Designing a minibinder against ribosomal protein L30e

The surface this binder covers is made mostly of loops, where a proline and two neighboring phenylalanines form a hydrophobic patch among polar and charged residues, with helices contributing the rest. It belongs to 50S ribosomal protein L30e from the TACK group of archaea.

Target sequence: MPELDSEIWLARKTGRVEMGIKKVRRLLVTGNEKPKLVILATNIDEDTRAELEYLAKLSGVPVLLYEAGSLQLGRALHKPFFVSAVAILDQGESSILDIVREGGGKDSEQENSTRA

Starting binder, a helical design of 93 residues: SVSASRVIIEGFEVAEEVAAEDGDEMNAEAARVSKQDAEAMSEEERRENYPDIMEAETLDEKLDAVADFFRNNGIRSGRTARTMRRLRRRLLQ

Folding the sequences together gives this model.
Amino acid sequence: MPELDSEIWLARKTGRVEMGIKKVRRLLVTGNEKPKLVILATNIDEDTRAELEYLAKLSGVPVLLYEAGSLQLGRALHKPFFVSAVAILDQGESSILDIVREGGGKDSEQENSTRA
Amino acid sequence: SVSASRVIIEGFEVAEEVAAEDGDEMNAEAARVSKQDAEAMSEEERRENYPDIMEAETLDEKLDAVADFFRNNGIRSGRTARTMRRLRRRLLQ
């Protein structure tokens, strides 16, 4: 998690990141710009997680579950409150898209490549 | 009248209570820590971190902004509704 946390912050600092379930949902459904990655905290409401995962799948957007929960995800974003959903629009100087591709989200029968 | 700062802090307090009653330890802890952080802020820091709540003029607008904040940060709709009903009662009490 420390490497991931650093890359999340770098993406926010040098790229473009949106926070919040409403903004993430809007980007997946009606936005002009498709996210490169959606990050969901593990303690997000189950119905909301399922909805966002479904919308991301329809849009071809990979989803990463952030195992440390919403408090720590907020900390990684340097916010003094919990954050349950994040959309990476531009990784900036971060390597976050590479880390996710190498370490997670694989289907053993079929691999999906994440592309900007 | 009820200040935005009080609404934020008591909002987190009630969110912790409701999450704990639901047995949701992760969300209860998240609310508890967020309350502590909000309490430690200056008013200027609260404006930076909770602009929609701090900029709201009426109590109804502040409560709407708090509800939006909770839903936007992972609190399911049913819990948000219970949290907001309790918060409103507490603030109007």

All structures here are computed, and every effect on binding is an estimate drawn from them that no experiment has checked. Each mutant alters the binder and is compared with the template, the best design so far.

Q: We begin with A31L/N73L, in helices 2 and 5. What do two new leucines do?

A: The mutant comes out behind in the prediction. Leu31 makes fuller contact with target Phe82 than alanine does, but position 73 loses its backbone hydrogen bond to target Ser84, and binder Asn27 its bonds to target Asn43. Those losses may outweigh the added packing.

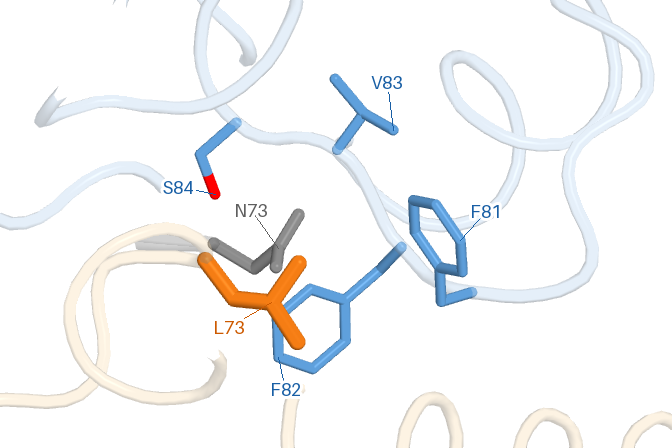
N73L, with the old side chain in gray, the new one in orange, and target Phe81, Phe82, Val83 and Ser84 in blue. These views use one predicted model apiece and draw its polar contacts as dashes; the description keeps to bonds found in a majority of the models.

Q: What about N73R on its own?

A: It comes out level, so the template stays. Arginine keeps the contacts with target Phe82 and Ser84, reaches Phe81 and bonds to the Phe82 backbone, while binder Ser34 loses touch with Phe81.

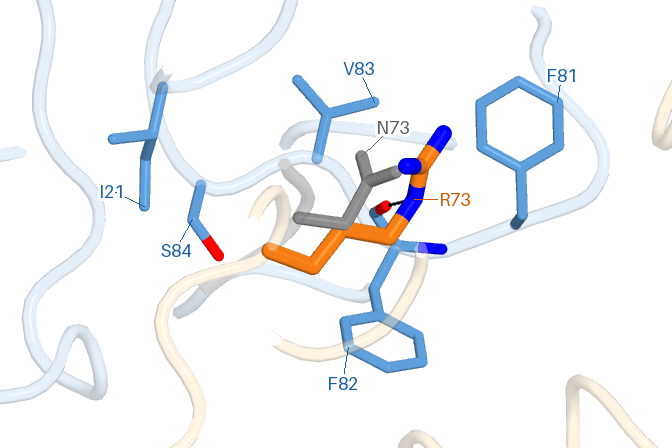
N73R beside target Ile21 and Phe81 through Ser84.

Q: How does A30F, in helix 2, fare?

A: The prediction puts it far behind. Binder Ala30 rests against target Phe82, and with phenylalanine there the binder cannot be placed reliably. A ring probably has no room where the methyl group fits.

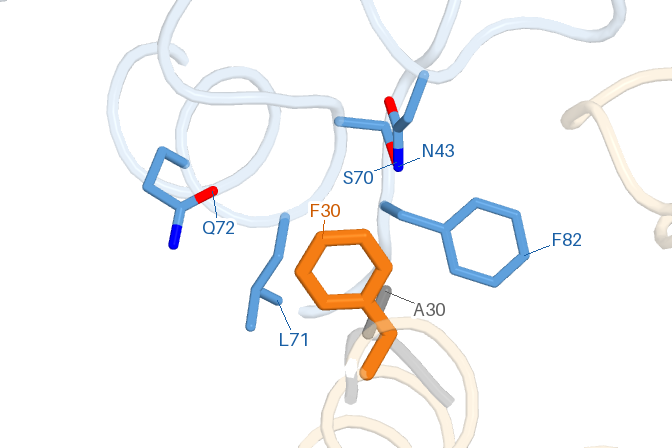
A30F with target Asn43, Leu71 and Phe82.

Q: Staying in helix 2, what follows from M26N?

A: This mutant comes out far behind. Binder Met26 lies against target Asn43, whereas the shorter, polar asparagine yields no trustworthy model of the complex. Methionine's flexible, nonpolar reach may matter.

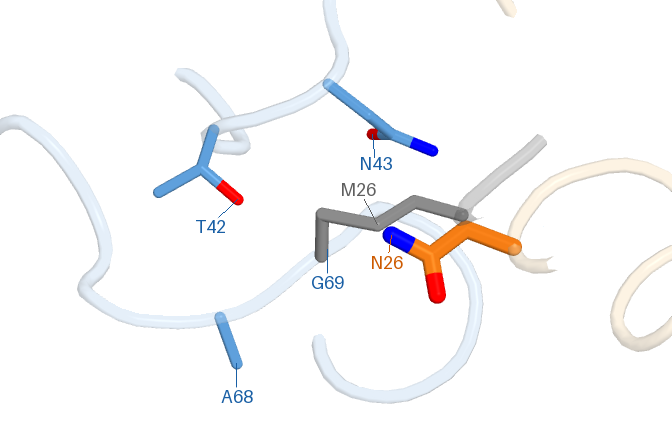
M26N near target Thr42, Asn43, Ala68 and Gly69.

Q: And M26H/E29K, a ring and a charge reversal in the same helix?

A: The pair falls far behind in the prediction. In the template, Met26 meets target Asn43 and Glu29 only grazes target Leu71. The mutant has no dependable placement, so we cannot divide the blame.

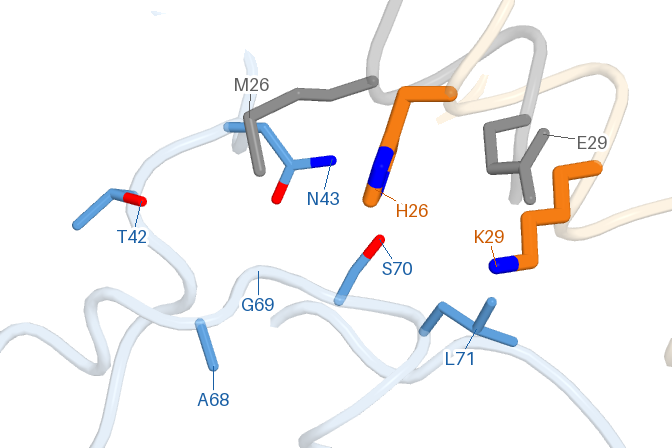
M26H/E29K facing target Thr42, Asn43 and Ala68 through Leu71.

Q: Where does M26E/N72S land, with mutations in helices 2 and 5?

A: It comes out behind. Glu26 keeps target Asn43 and adds a bond to the Gly69 backbone. Ser72, however, lacks the side-chain hydrogen bonds that Asn72 makes to the backbone of target Ile21 and Lys22, a plausible cost despite a new salt bridge from binder Asp68 to Lys22.

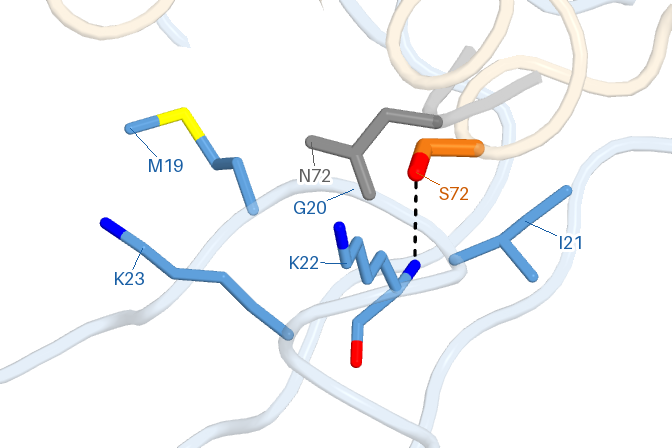
N72S alongside target Met19 through Lys23.

Q: Suppose two asparagines become hydrophobic, as in N27L/N73V. What then?

A: The prediction is about even, and neither mutation is kept. Leu27 trades hydrogen bonds with target Asn43 for contact with Phe82, while Val73 adds target Phe81 and further backbone bonding to Ser84. Gains and losses may cancel.

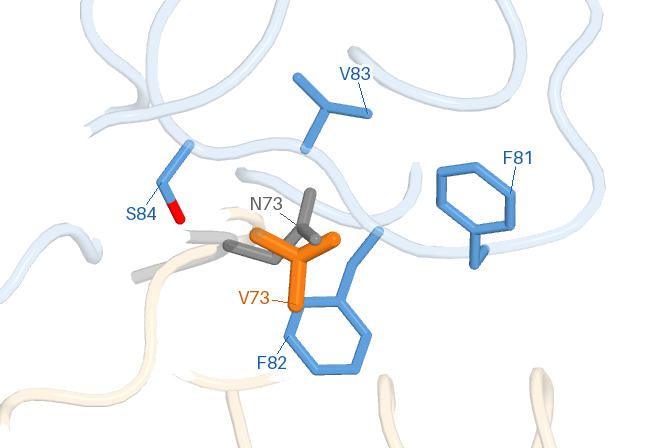
N73V with target Phe81 through Ser84.

Q: What does a negative charge in helix 3, N49E, do?

A: It comes out far ahead in the prediction and becomes the template. Like the asparagine, Glu49 touches target Pro80, but it also forms a salt bridge with target Lys79. That charge pair is the likely source of the gain.

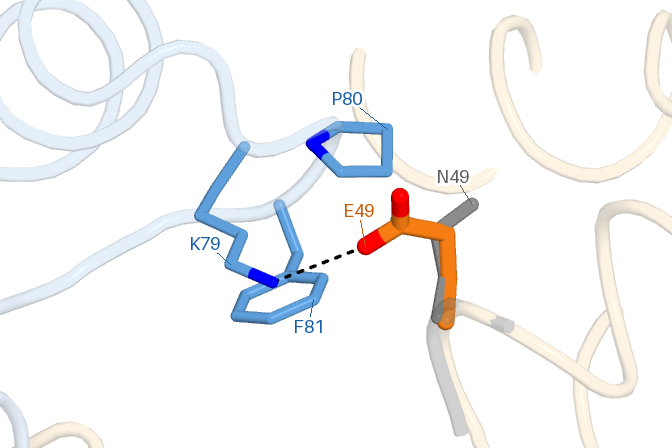
N49E next to target Lys79, Pro80 and Phe81.

Q: With Glu49 in place, how does N73V do alone?

A: It finishes far behind. Val73 makes the same contacts as before, but binder Ser34 and Phe70 lose target Phe82, and binder Gly74 loses a backbone bond to target Asp45. The contacts do not fully explain the contrast with N27L/N73V, since positions 27 and 49 both differ.

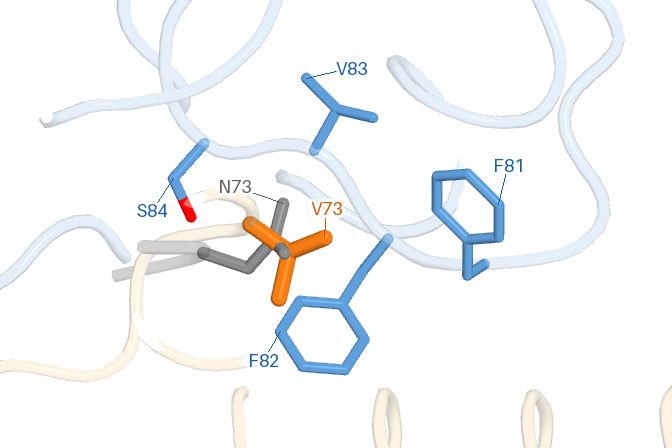
N73V and target Phe81, Phe82, Val83 and Ser84.

Q: D37I removes a charge from helix 2. Which way does it go?

A: It comes out ahead and is carried forward. Asp37 has a salt bridge with target Arg75 and touches Pro80, and isoleucine retains only the proline contact. A nonpolar neighbor for that ring appears to be worth more than this particular charge pair.

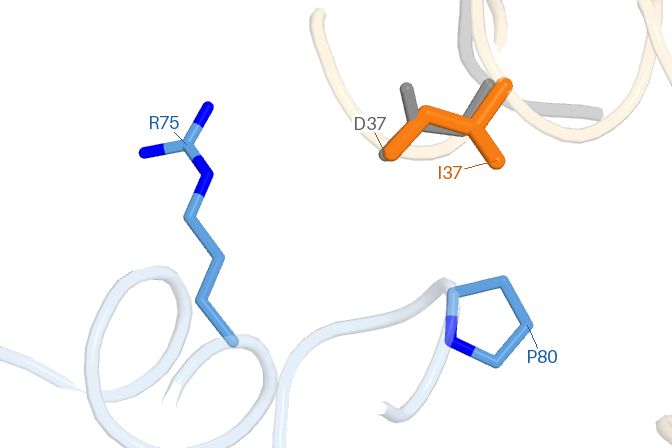
D37I with target Arg75 and Pro80.

Q: What happens when A30E adds a charge to that helix?

A: The mutant drops far behind in the prediction, with no credible bound arrangement. Where alanine meets target Phe82, glutamate presumably brings both excess bulk and a charge that is costly to bury.

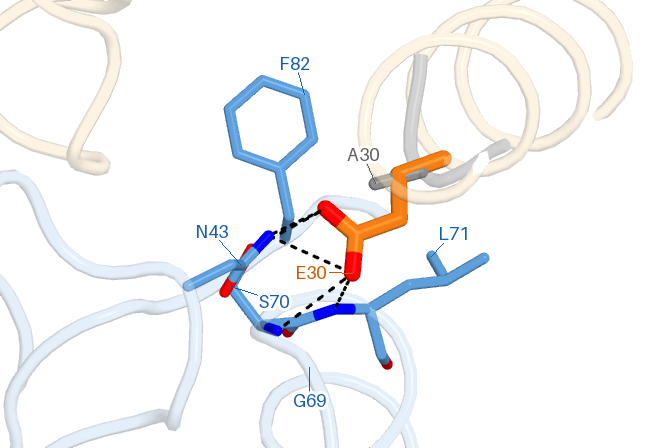
A30E among target Asn43, Leu71 and Phe82.

Q: How about an aromatic residue in helix 5, N72Y?

A: It comes out far behind, and its position on the target is uncertain. Binder Asn72 sits against target Gly20 and bonds to the adjoining backbone, a close fit that tyrosine probably cannot copy.

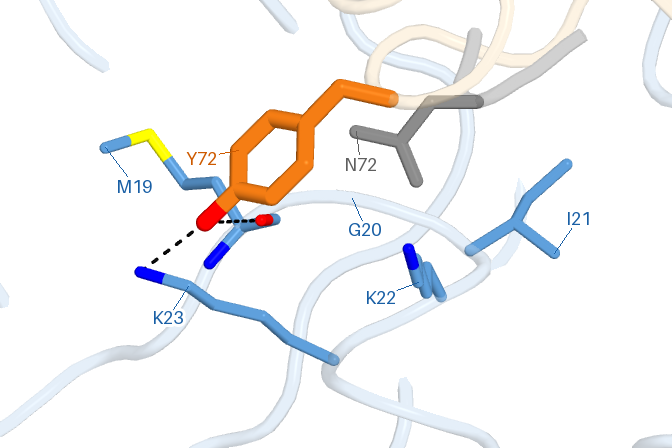
N72Y beside target Gly20, Ile21 and Lys22.

Q: What do you expect of A15L/R76S, in helix 1 and the loop after helix 5?

A: The prediction places it ahead, and both mutations join the template. Ala15 has no lasting target contact, while Leu15 reaches target Phe82, although binder Phe70 loses that ring. Ser76 touches target Asp45 as arginine does. The leucine's packing may help, but neither mutation is tested alone.

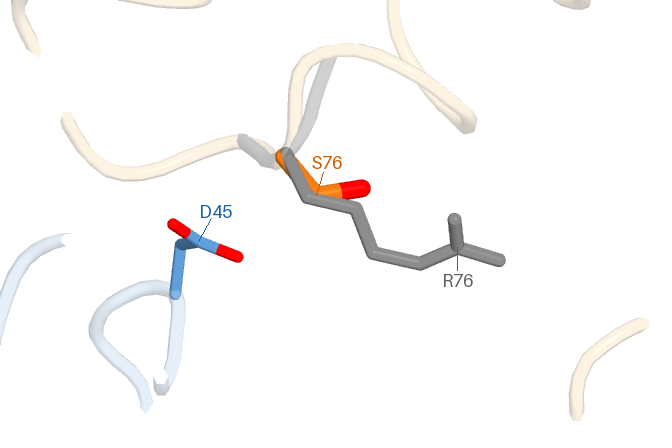
R76S with target Asp45.

Q: Now take F12I/M26H, in helices 1 and 2. How does it compare?

A: It comes out far behind. Position 12 shifts from target Phe82 to Phe81, and His26 keeps target Asn43 but loses Thr42, which Met26 touches in this template. Binder Asn27 also loses part of its hold on Asn43, and binder Gly74 its bond to target Asp45. Either mutation could be responsible.

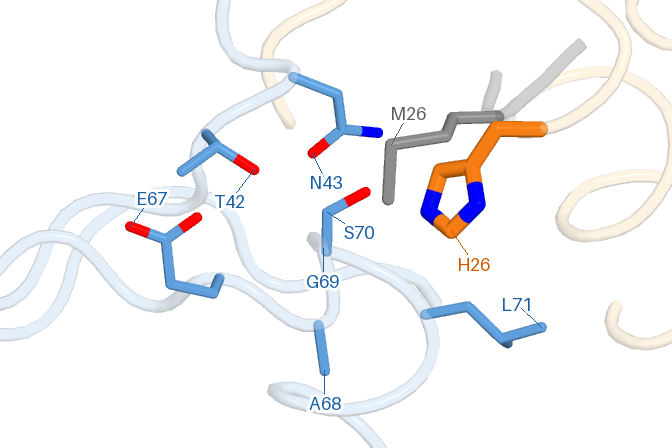
M26H near target Thr42, Asn43 and Glu67 through Leu71.

Q: And F12L by itself?

A: Mutant and template are roughly level, so Phe12 remains. Leucine preserves the contact with target Phe82, suggesting that this position need not be aromatic.

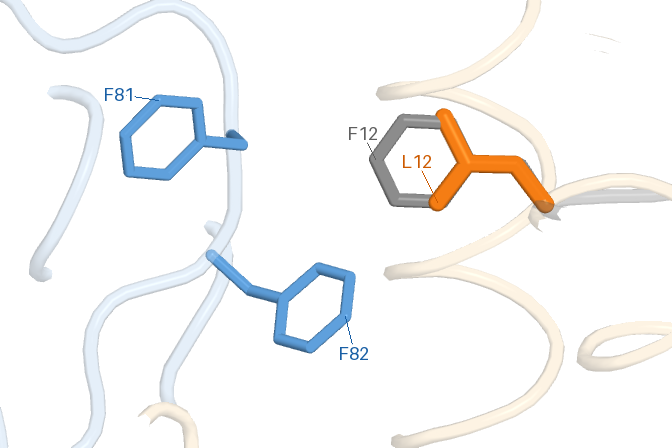
F12L beside target Phe81 and Phe82.

Q: M26Y/V33F puts two rings on helix 2. What is the result?

A: It ends up far behind in the prediction. Tyr26 gives up target Thr42 and bonds to the backbone around Ser70, while Phe33 adds target Arg75 to valine's Leu71 contact. Yet binder Asn27 loses packing and a backbone bond with target Asn43, so the rings may displace the helix.

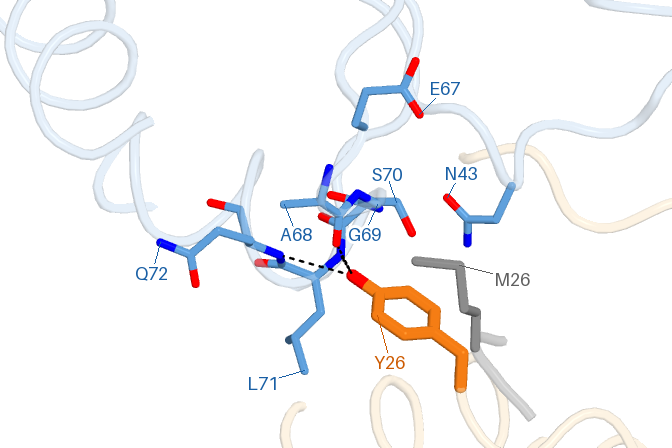
M26Y with target Asn43 and Glu67 through Gln72.

Q: Leucine is close to asparagine in size. What does N72L do?

A: It comes out far behind. Leu72 retains the backbone-to-backbone bond with target Ile21 and touches Lys22, but loses Gly20 and the side-chain hydrogen bonds. The amide's chemistry seems to matter beyond its size.

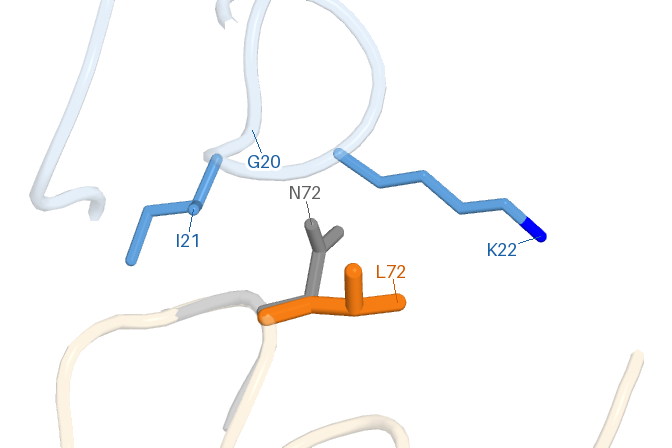
N72L against target Gly20, Ile21 and Lys22.

The best design of the series carries A15L/D37I/N49E/R76S and comes out far ahead of the start in the prediction, with a confidently modeled interface.

Its sequence: SVSASRVIIEGFEVLEEVAAEDGDEMNAEAARVSKQIAEAMSEEERREEYPDIMEAETLDEKLDAVADFFRNNGISSGRTARTMRRLRRRLLQ

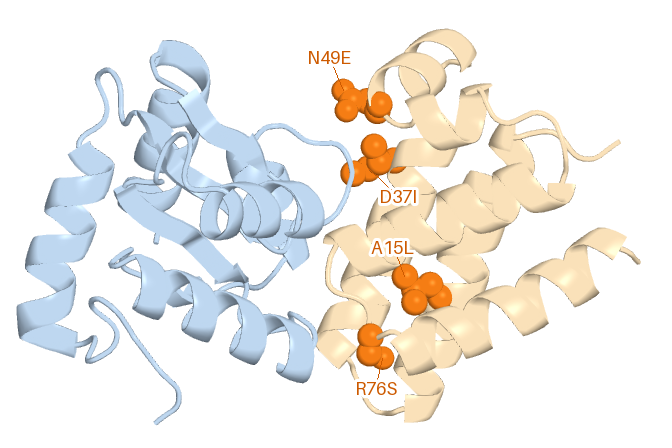
The final complex, with the target in pale blue, the binder in pale orange and the side chains that differ from the start as orange spheres.

For the target's hydrophobic patch, the predictions favor a largely nonpolar cover. Binder Phe12, Leu15, Ala30 and Ile75 surround target Phe82, joined by Ser34 and Asn73. Binder Tyr50 and Phe69 meet target Phe81, and binder Ile37 and Met41 meet target Pro80. Position 12 accepts leucine, while position 30 does best small.

Around that patch, they favor specific polar partners: glutamate at 49 for target Lys79, and asparagine at 72 for the backbone of target Ile21 and Lys22. Binder Met26 and Asn27 hold target Asn43, and every mutant that replaces the methionine falls behind, though most carry a second mutation. At 73, nothing tried improves on asparagine.

The predictions argue against bulk or charge at 30, losing the amide at 72, and assuming that more contacts make a better design. Even a salt bridge depends on its setting, since the design advances on gaining one with target Lys79 and again on giving one up with target Arg75.